Side-chain chemistry of a minibinder against a Streptomyces TFIIB-like protein

This site on the TFIIB-like protein from Streptomyces is built mostly from loops, where acidic, basic and hydrophobic side chains lie close together. A binder has to fit that irregular surface while compensating for the water it strips from polar groups. Everything said here about binding, structures and outcomes alike, comes from computational prediction rather than measurement.

Target sequence: MIWCPRCDQGWIIPARVLGRSDTFLLCRECDTVWVDCEPHAGPPFLILEEYLARFGLDGLWSNIELLDRSPDA

Starting binder, 81 residues: QLWYERTVEKGPNGEIYRFRLYDDAEPVDAVAIIYFDKSEGVWRVEVSVEGRERRETAPTRDEAREIARNTFYLMYKAARQ

Predicted complex (target, then binder):
Amino acid sequence: MIWCPRCDQGWIIPARVLGRSDTFLLCRECDTVWVDCEPHAGPPFLILEEYLARFGLDGLWSNIELLDRSPDA
Amino acid sequence: QLWYERTVEKGPNGEIYRFRLYDDAEPVDAVAIIYFDKSEGVWRVEVSVEGRERRETAPTRDEAREIARNTFYLMYKAARQ
Repeated sequence: MIWCPRCDQGWIIPARVLGRSDTFLLCRECDTVWVDCEPHAGPPFLILEEYLARFGLDGLWSNIELLDRSPDA
Repeated sequence: QLWYERTVEKGPNGEIYRFRLYDDAEPVDAVAIIYFDKSEGVWRVEVSVEGRERRETAPTRDEAREIARNTFYLMYKAARQ
């Protein structure tokens, strides 16, 4: 379980683009995305809206599947 | 780019989750309050963006967070049009 190094406000969880096999790491609190890398605090940052736009999708969480429920904080 | 800030506070009815939304160089003030309604057995979501309000419910805390974030996103996009 990884605490978000960018916003310091939430946990990073794995997610998948709905209907595809593409996976990524997502901070639920600031929408930061890391693809094929370790979460890191430094720029540049990839944001969920930008990532989903690559697939022609709106930046809605209904377009992703969360793969692990965040532990209760 | 969107950037969220979240704080958790204790309120009279439970925990209050406040979000502040930044869009590039122009911040947008928005609040989402998420709490469990023990009498109804549901999570409640109250979202306010620039004076507009929406109220929703969810069966779990995680679903309430998803609804809050999506409701934010939709209200924010509408307010920017």

Mutations are always in the binder, and target residues are marked as such. The starting design, which has no reliable predicted placement on the target, is the first running best.

Y73→K, in the binder's helix, is predicted to make it less potent than the starting design. An aromatic ring gives way to a flexible, positively charged chain, but neither version docks reliably, so no contact explains the loss. Y73 stays.

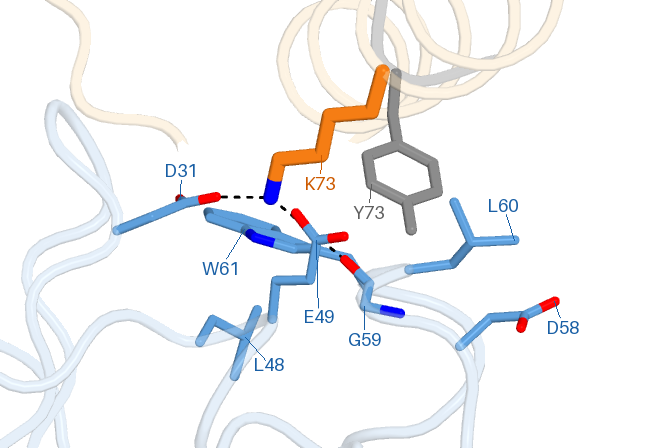
Y73→K near target E49, G59, L60 and W61, with the old side chain in gray, the new one in orange and target residues in blue. The close-ups each come from a single predicted structure, whose polar contacts are dashed; the text follows the consensus of the predictions, so the two can differ.

Modeling suggests that, with Q1→N at the amino terminus and R69→L in the helix, the binder loses affinity. One mutation shortens an amide side chain and the other removes a charge. There is still no dependable complex to interpret, and neither is kept.

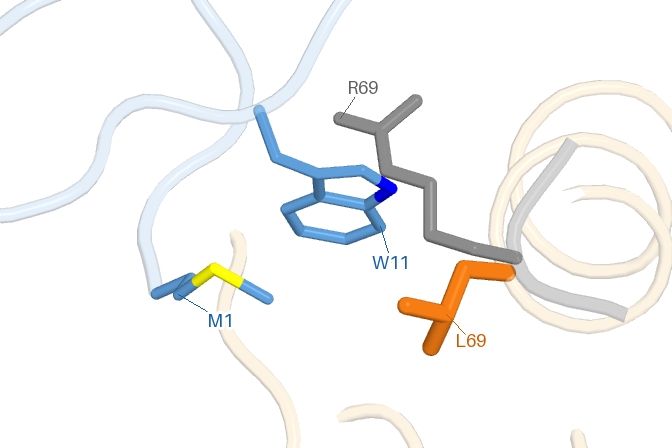
R69→L near target M1 and W11, with the old binder laid onto the new pose.

Once N70→D is introduced in the helix, the predicted interaction strengthens. The binder now has a defined placement, with D70 resting against target L60 and W61 and hydrogen bonding to the backbone of target W61 and S62. A carboxylate is a good acceptor for backbone NH groups, which probably lets it anchor this loop. This mutant becomes the running best.

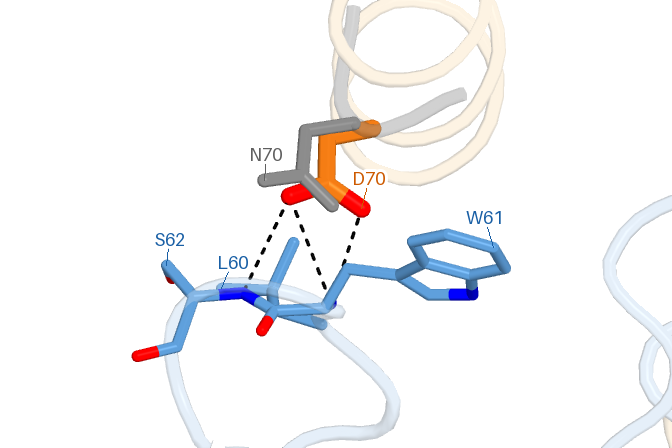
N70→D beside target L60, W61 and S62.

With L2→Y and D70→P in place, the target is expected to be engaged far worse than by the running best. L2, in the first strand, only grazes target I47 and E49, whereas D70 grips the loop, and the mutant has no settled placement. Proline removes the carboxylate and tends to disrupt helices, making it the likelier cause, though the pair cannot be separated. Both are dropped.

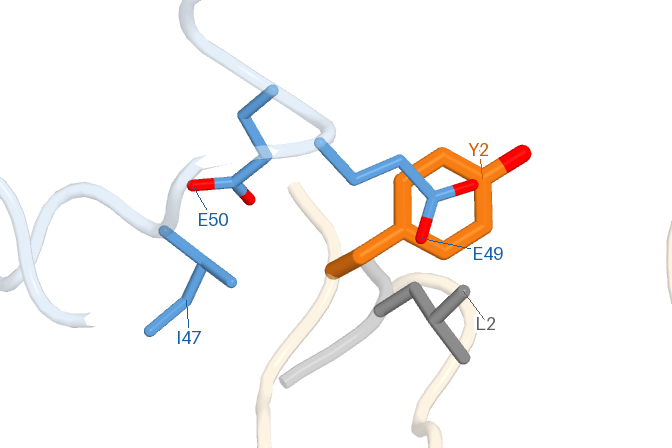
L2→Y beside target I47, E49 and E50.

K77→R is predicted to leave the binder about as potent as the running best. Lysine and arginine each form a salt bridge from the helix to target E49, so the larger charged group seems to add little. K77 stays.

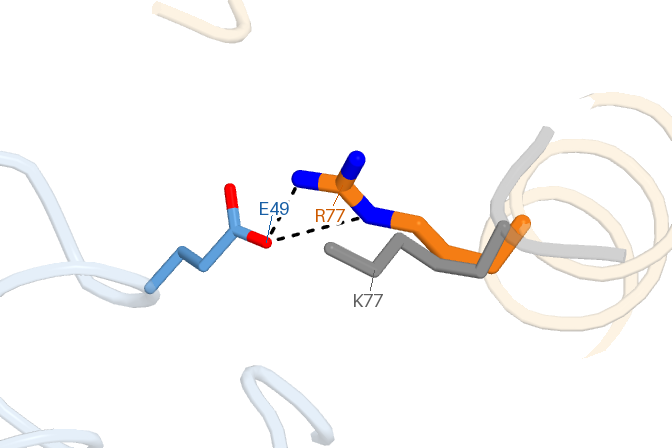
K77→R beside target E49.

Modeling suggests that, upon K77→H, the binder roughly retains its affinity. The salt bridge to target E49 becomes a hydrogen bond, which implies that a polar partner may be enough here without a full positive charge. The running best is unchanged.

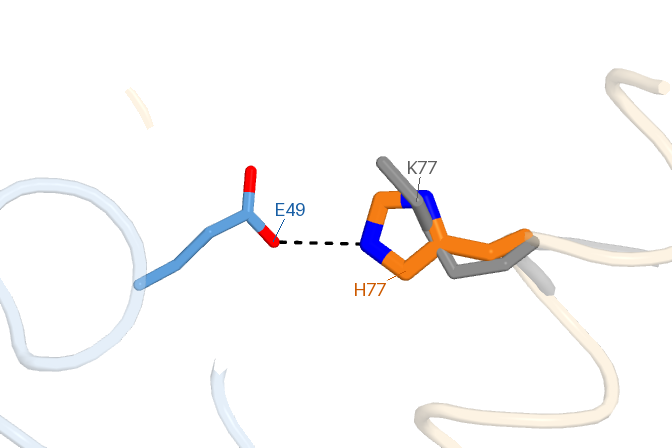
K77→H beside target E49.

Once W3→F is introduced in the first strand, the modeled interaction strengthens. Tryptophan lies against target R6 alone, while phenylalanine also reaches target C7 and C30. Binder Q1 gains a hydrogen bond to the backbone of target F45, and binder R6 gains one to the backbone of target Q9. The smaller ring plausibly lets the strand sit closer. F3 is carried forward.

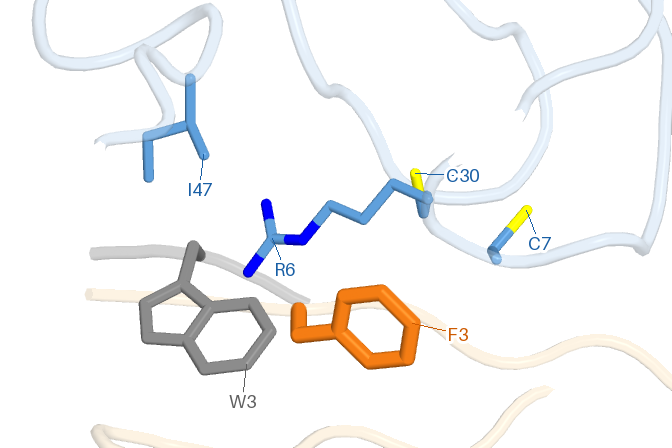
W3→F among target R6, C7, C30 and I47.

With Q1→L and R6→Q in place, predicted engagement is worse than for the running best. Leucine touches target E50 but gives up glutamine's contact with target I47 and its hydrogen bonds to target E50 and the F45 backbone. At binder position 6, the salt bridge to target E29 becomes a hydrogen bond, and the bond to the target Q9 backbone disappears. Binder L2 gains contact with target E49, but F3 slips off target C7 and C30, and Y4 off C30. Either mutation could contribute, and neither is kept.

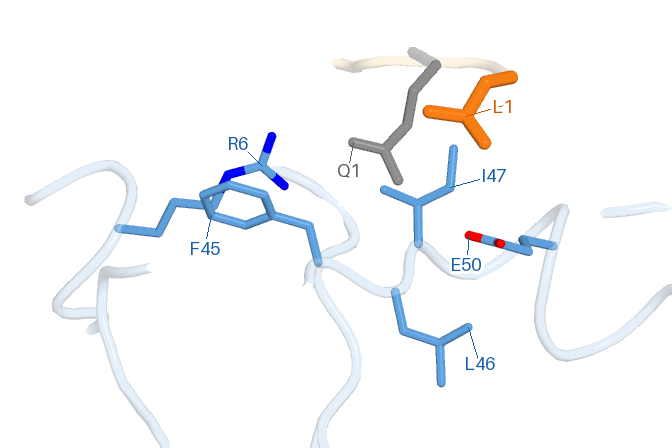
Q1→L, from the double mutant, near target F45, I47 and E50.

D70→R is predicted to render the binder far less potent. Reliable docking is lost, probably because a long, positive hydrogen-bond donor cannot replace a short acceptor against the backbone of target W61 and S62. D70 stays.

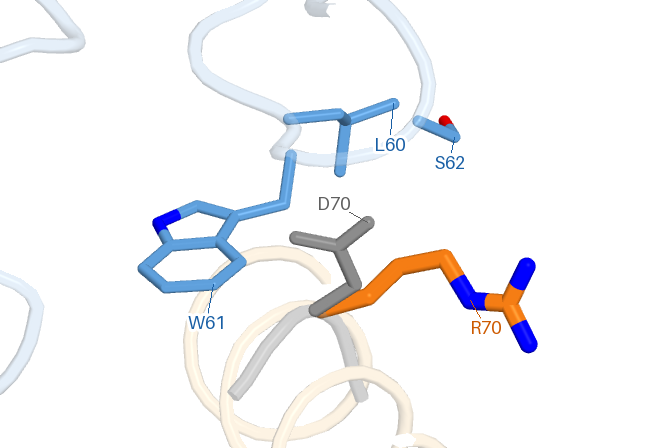
D70→R near target L60, W61 and S62, with the mutant laid onto the earlier design's pose.

Modeling suggests that, upon Q1→L alone, the binder loses affinity. Leucine keeps contact with target I47, but its side chain cannot hydrogen bond to target E50 or the F45 backbone. Those polar contacts appear to be worth more than added hydrophobicity, and Q1 is retained.

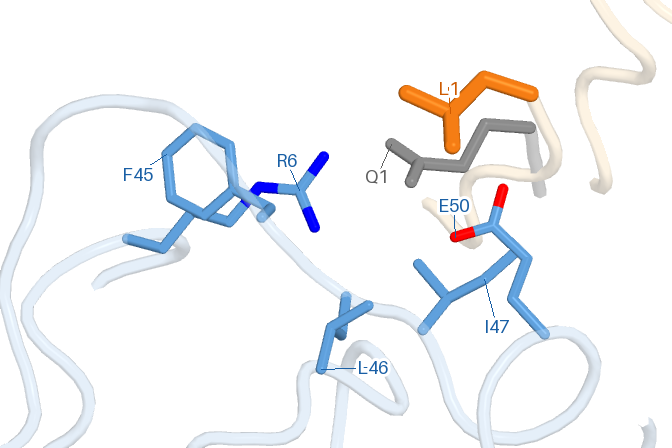
Q1→L near target F45, I47 and E50.

Once F3→M is introduced, the computed interaction weakens. Methionine touches target R6 but not C7 or C30. Binder Q1 and R6 lose their bonds to the target backbone, and Q1 its packing with target E50, although binder E66 gains a salt bridge to target R69. Since both flexible methionine and bulkier tryptophan fall short, the shape of phenylalanine seems to matter, and it stays.

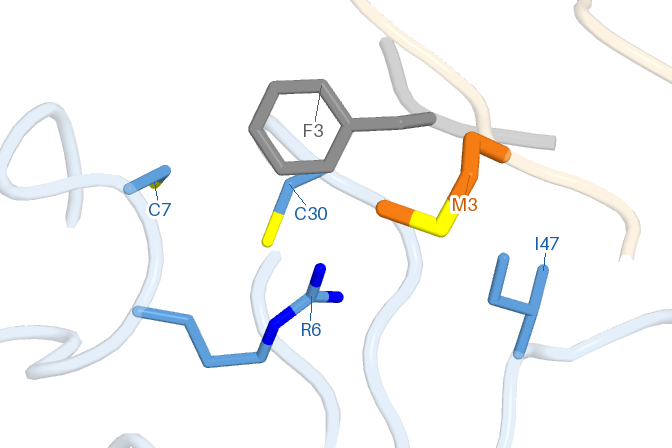
F3→M among target R6, C7, C30 and I47.

With E66→Q and D70→M in place, the target is predicted to be engaged far worse. Both acidic helix residues lie against target W61 in the running best, and without them the binder finds no dependable placement. Loss of the D70 hydrogen bonds is a plausible cause, but E66→Q may share in it. Both are discarded.

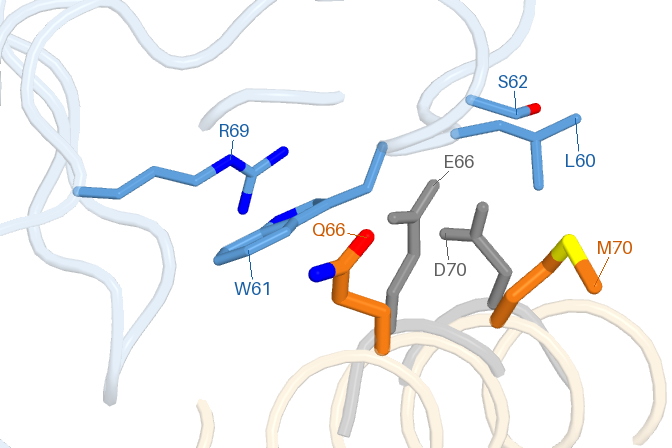
E66→Q and D70→M near target L60, W61, S62 and R69, with the mutant laid onto the earlier design's pose.

Y4→I together with E66→D is expected to make the binder far less potent. The first removes a ring that lies against target C30 and D31, and the second shortens a side chain that reaches target W61. Docking becomes uncertain, so the damage cannot be assigned to either, and the running best stands.

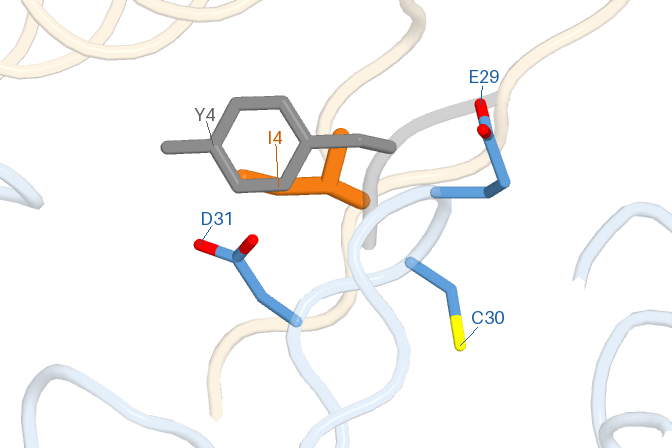
Y4→I beside target E29, C30 and D31.

Modeling suggests that, upon R69→Y, the binder suffers a large loss of affinity. The arginine forms a salt bridge with target D31 and a hydrogen bond to the target G59 backbone. Tyrosine preserves its contact with target W61 but bonds to target R28 and E29 instead. Binder R6 shifts its salt bridge from target E29 to D31 and its backbone partner from target Q9 to E29, while Q1 loses packing with target E50. The new bonds apparently cannot replace the original charge pairing. Arginine stays.

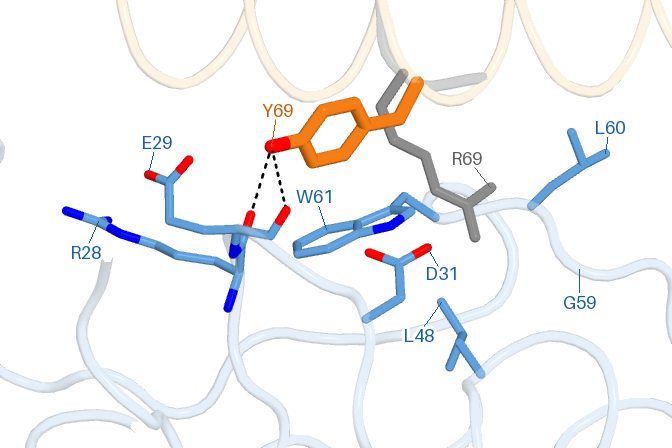
R69→Y among target R28, E29, D31, G59 and W61.

Once E5→R and D62→E are introduced, the predicted interaction strengthens greatly. Position 5 in the strand remains peripheral, with glutamate brushing target Q9 and arginine brushing target C7 and Q9. In the helix, D62 pairs with target R28, while the longer E62 pairs with target R28 and R69. Binder E66 also gains a salt bridge to target R69. Binder R65 no longer holds its charge close to that of target R28, and instead bonds to that residue's backbone and leans on target W61. Extra reach at position 62 could explain this, but its effect is not isolated. Both mutations are carried forward.

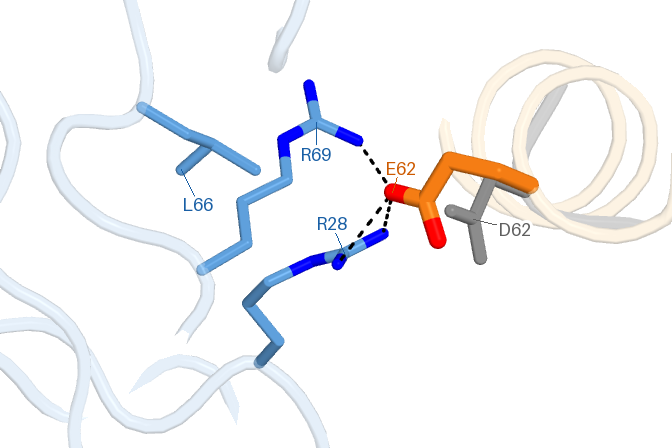
D62→E near target R28, L66 and R69.

With R5→Q in place, modeled engagement is worse than for the new running best. Glutamine brushes only target Q9, and binder R65 loses contact with target W61. Arginine therefore seems to contribute, although its faint contacts hardly explain why. Longer-range attraction to this acidic target is one possibility. R5 stays.

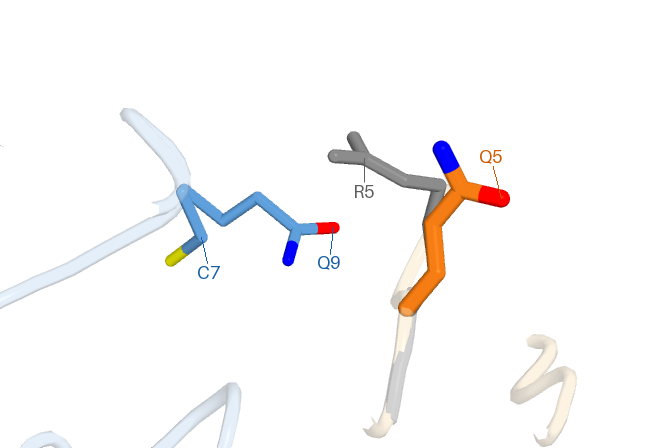
R5→Q beside target C7 and Q9.

D70→R combined with Y73→R is predicted to render the binder far less potent. Y73 lies across target E49, G59 and L60, hydrogen bonding to E49 and the G59 backbone. With it and D70 replaced, no reliable placement remains. D70→R alone does the same to an earlier design, so little can be inferred about Y73→R. Neither is kept.

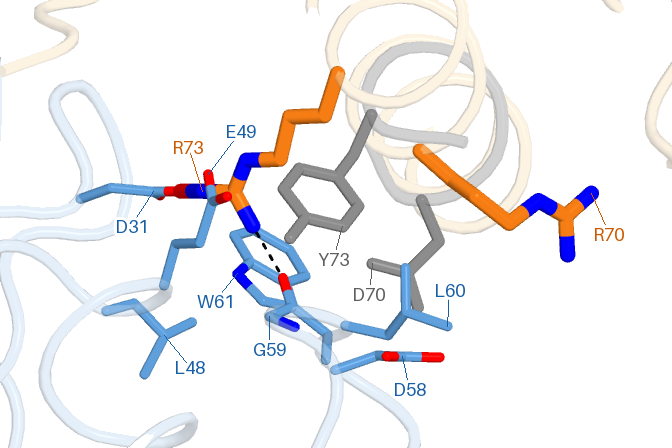
D70→R and Y73→R near target E49, G59, L60 and W61.

Modeling suggests that, upon the reversion D70→N, the binder loses much of its affinity. Asparagine still sits against target L60 and W61 and bonds to the W61 backbone, but no longer to that of S62. Binder E66 loses its salt bridge to target R69, and binder R65 again approaches the like charge of target R28. The two side chains are nearly the same size, which points to the carboxylate itself as the important feature. D70 stays.

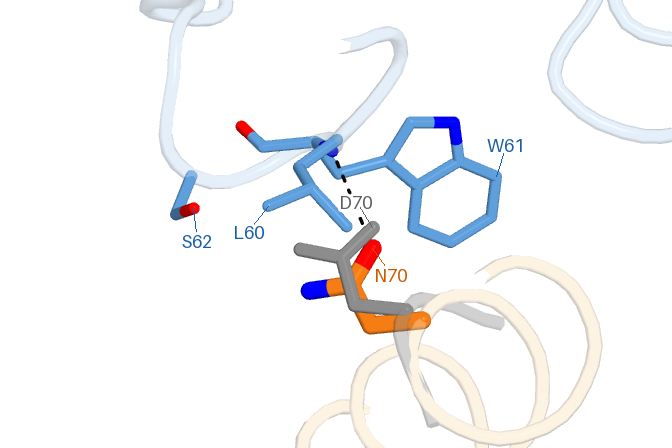
D70→N beside target L60, W61 and S62.

Once F3→K and R5→F are introduced, the computed interaction weakens sharply. Neither new side chain keeps a consistent hold on the target, so the ring's contacts with target R6, C7 and C30 go unreplaced. Binder Q1 loses its bond to target F45, and binder R65 its bond to target R28 and contact with W61. This fits the earlier losses at each position without showing which dominates. Both mutations are dropped.

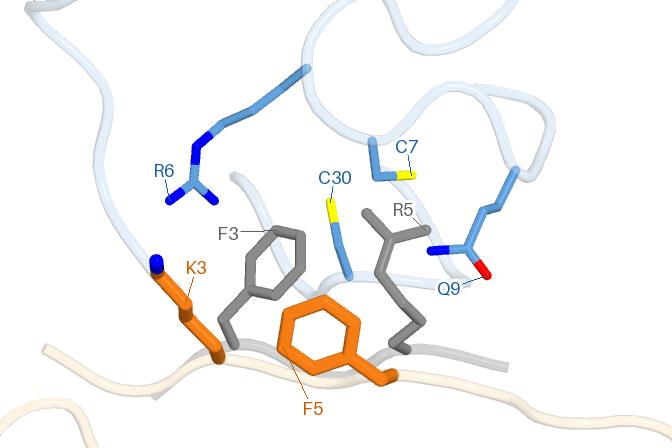
F3→K and R5→F near target R6, C7, Q9 and C30.

The best design overall carries W3→F, E5→R, D62→E and N70→D. It is predicted to bind far better than the start, with a confidently modeled interface.

Final sequence: QLFYRRTVEKGPNGEIYRFRLYDDAEPVDAVAIIYFDKSEGVWRVEVSVEGRERRETAPTREEAREIARDTFYLMYKAARQ

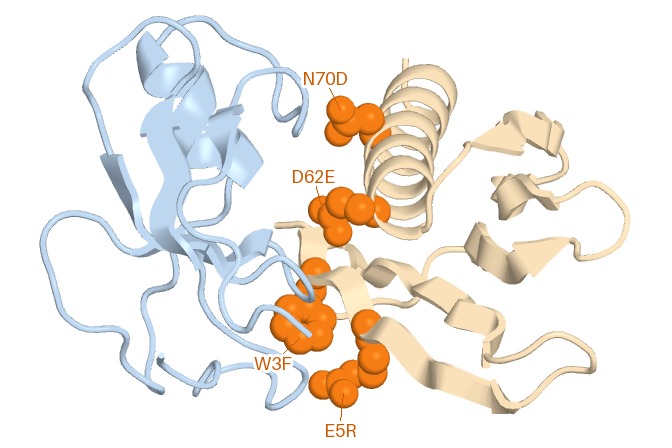
The final complex, with the target in pale blue, the binder in pale orange and side chains that differ from the start as orange spheres.

The predictions favor a binder that lays a helix against the target's G59 to S62 loop and a strand alongside target C7, Q9 and C30. On the helix, the clearest preference is for aspartate at 70 to accept backbone hydrogen bonds. Arginine is favored at 69 to pair with target D31. Glutamates at 62 and 66 meet the target's arginines and binder R65 pairs with target E29, though their separate contributions are unresolved. Binder Y73 and L74 cover target L60, and position 77 accepts lysine, arginine or histidine opposite target E49.

At the amino terminus and along the strand, the predictions favor glutamine at 1 for hydrogen bonding, phenylalanine at 3 for fit, and arginine at 5. Binder Y4 and R6, whose backbones bond to target Q9, are worth keeping, although each is changed only in a double mutant. The models argue against any tested replacement of D70, tyrosine at 69, leucine at 1, and a bulkier or more flexible side chain at 3.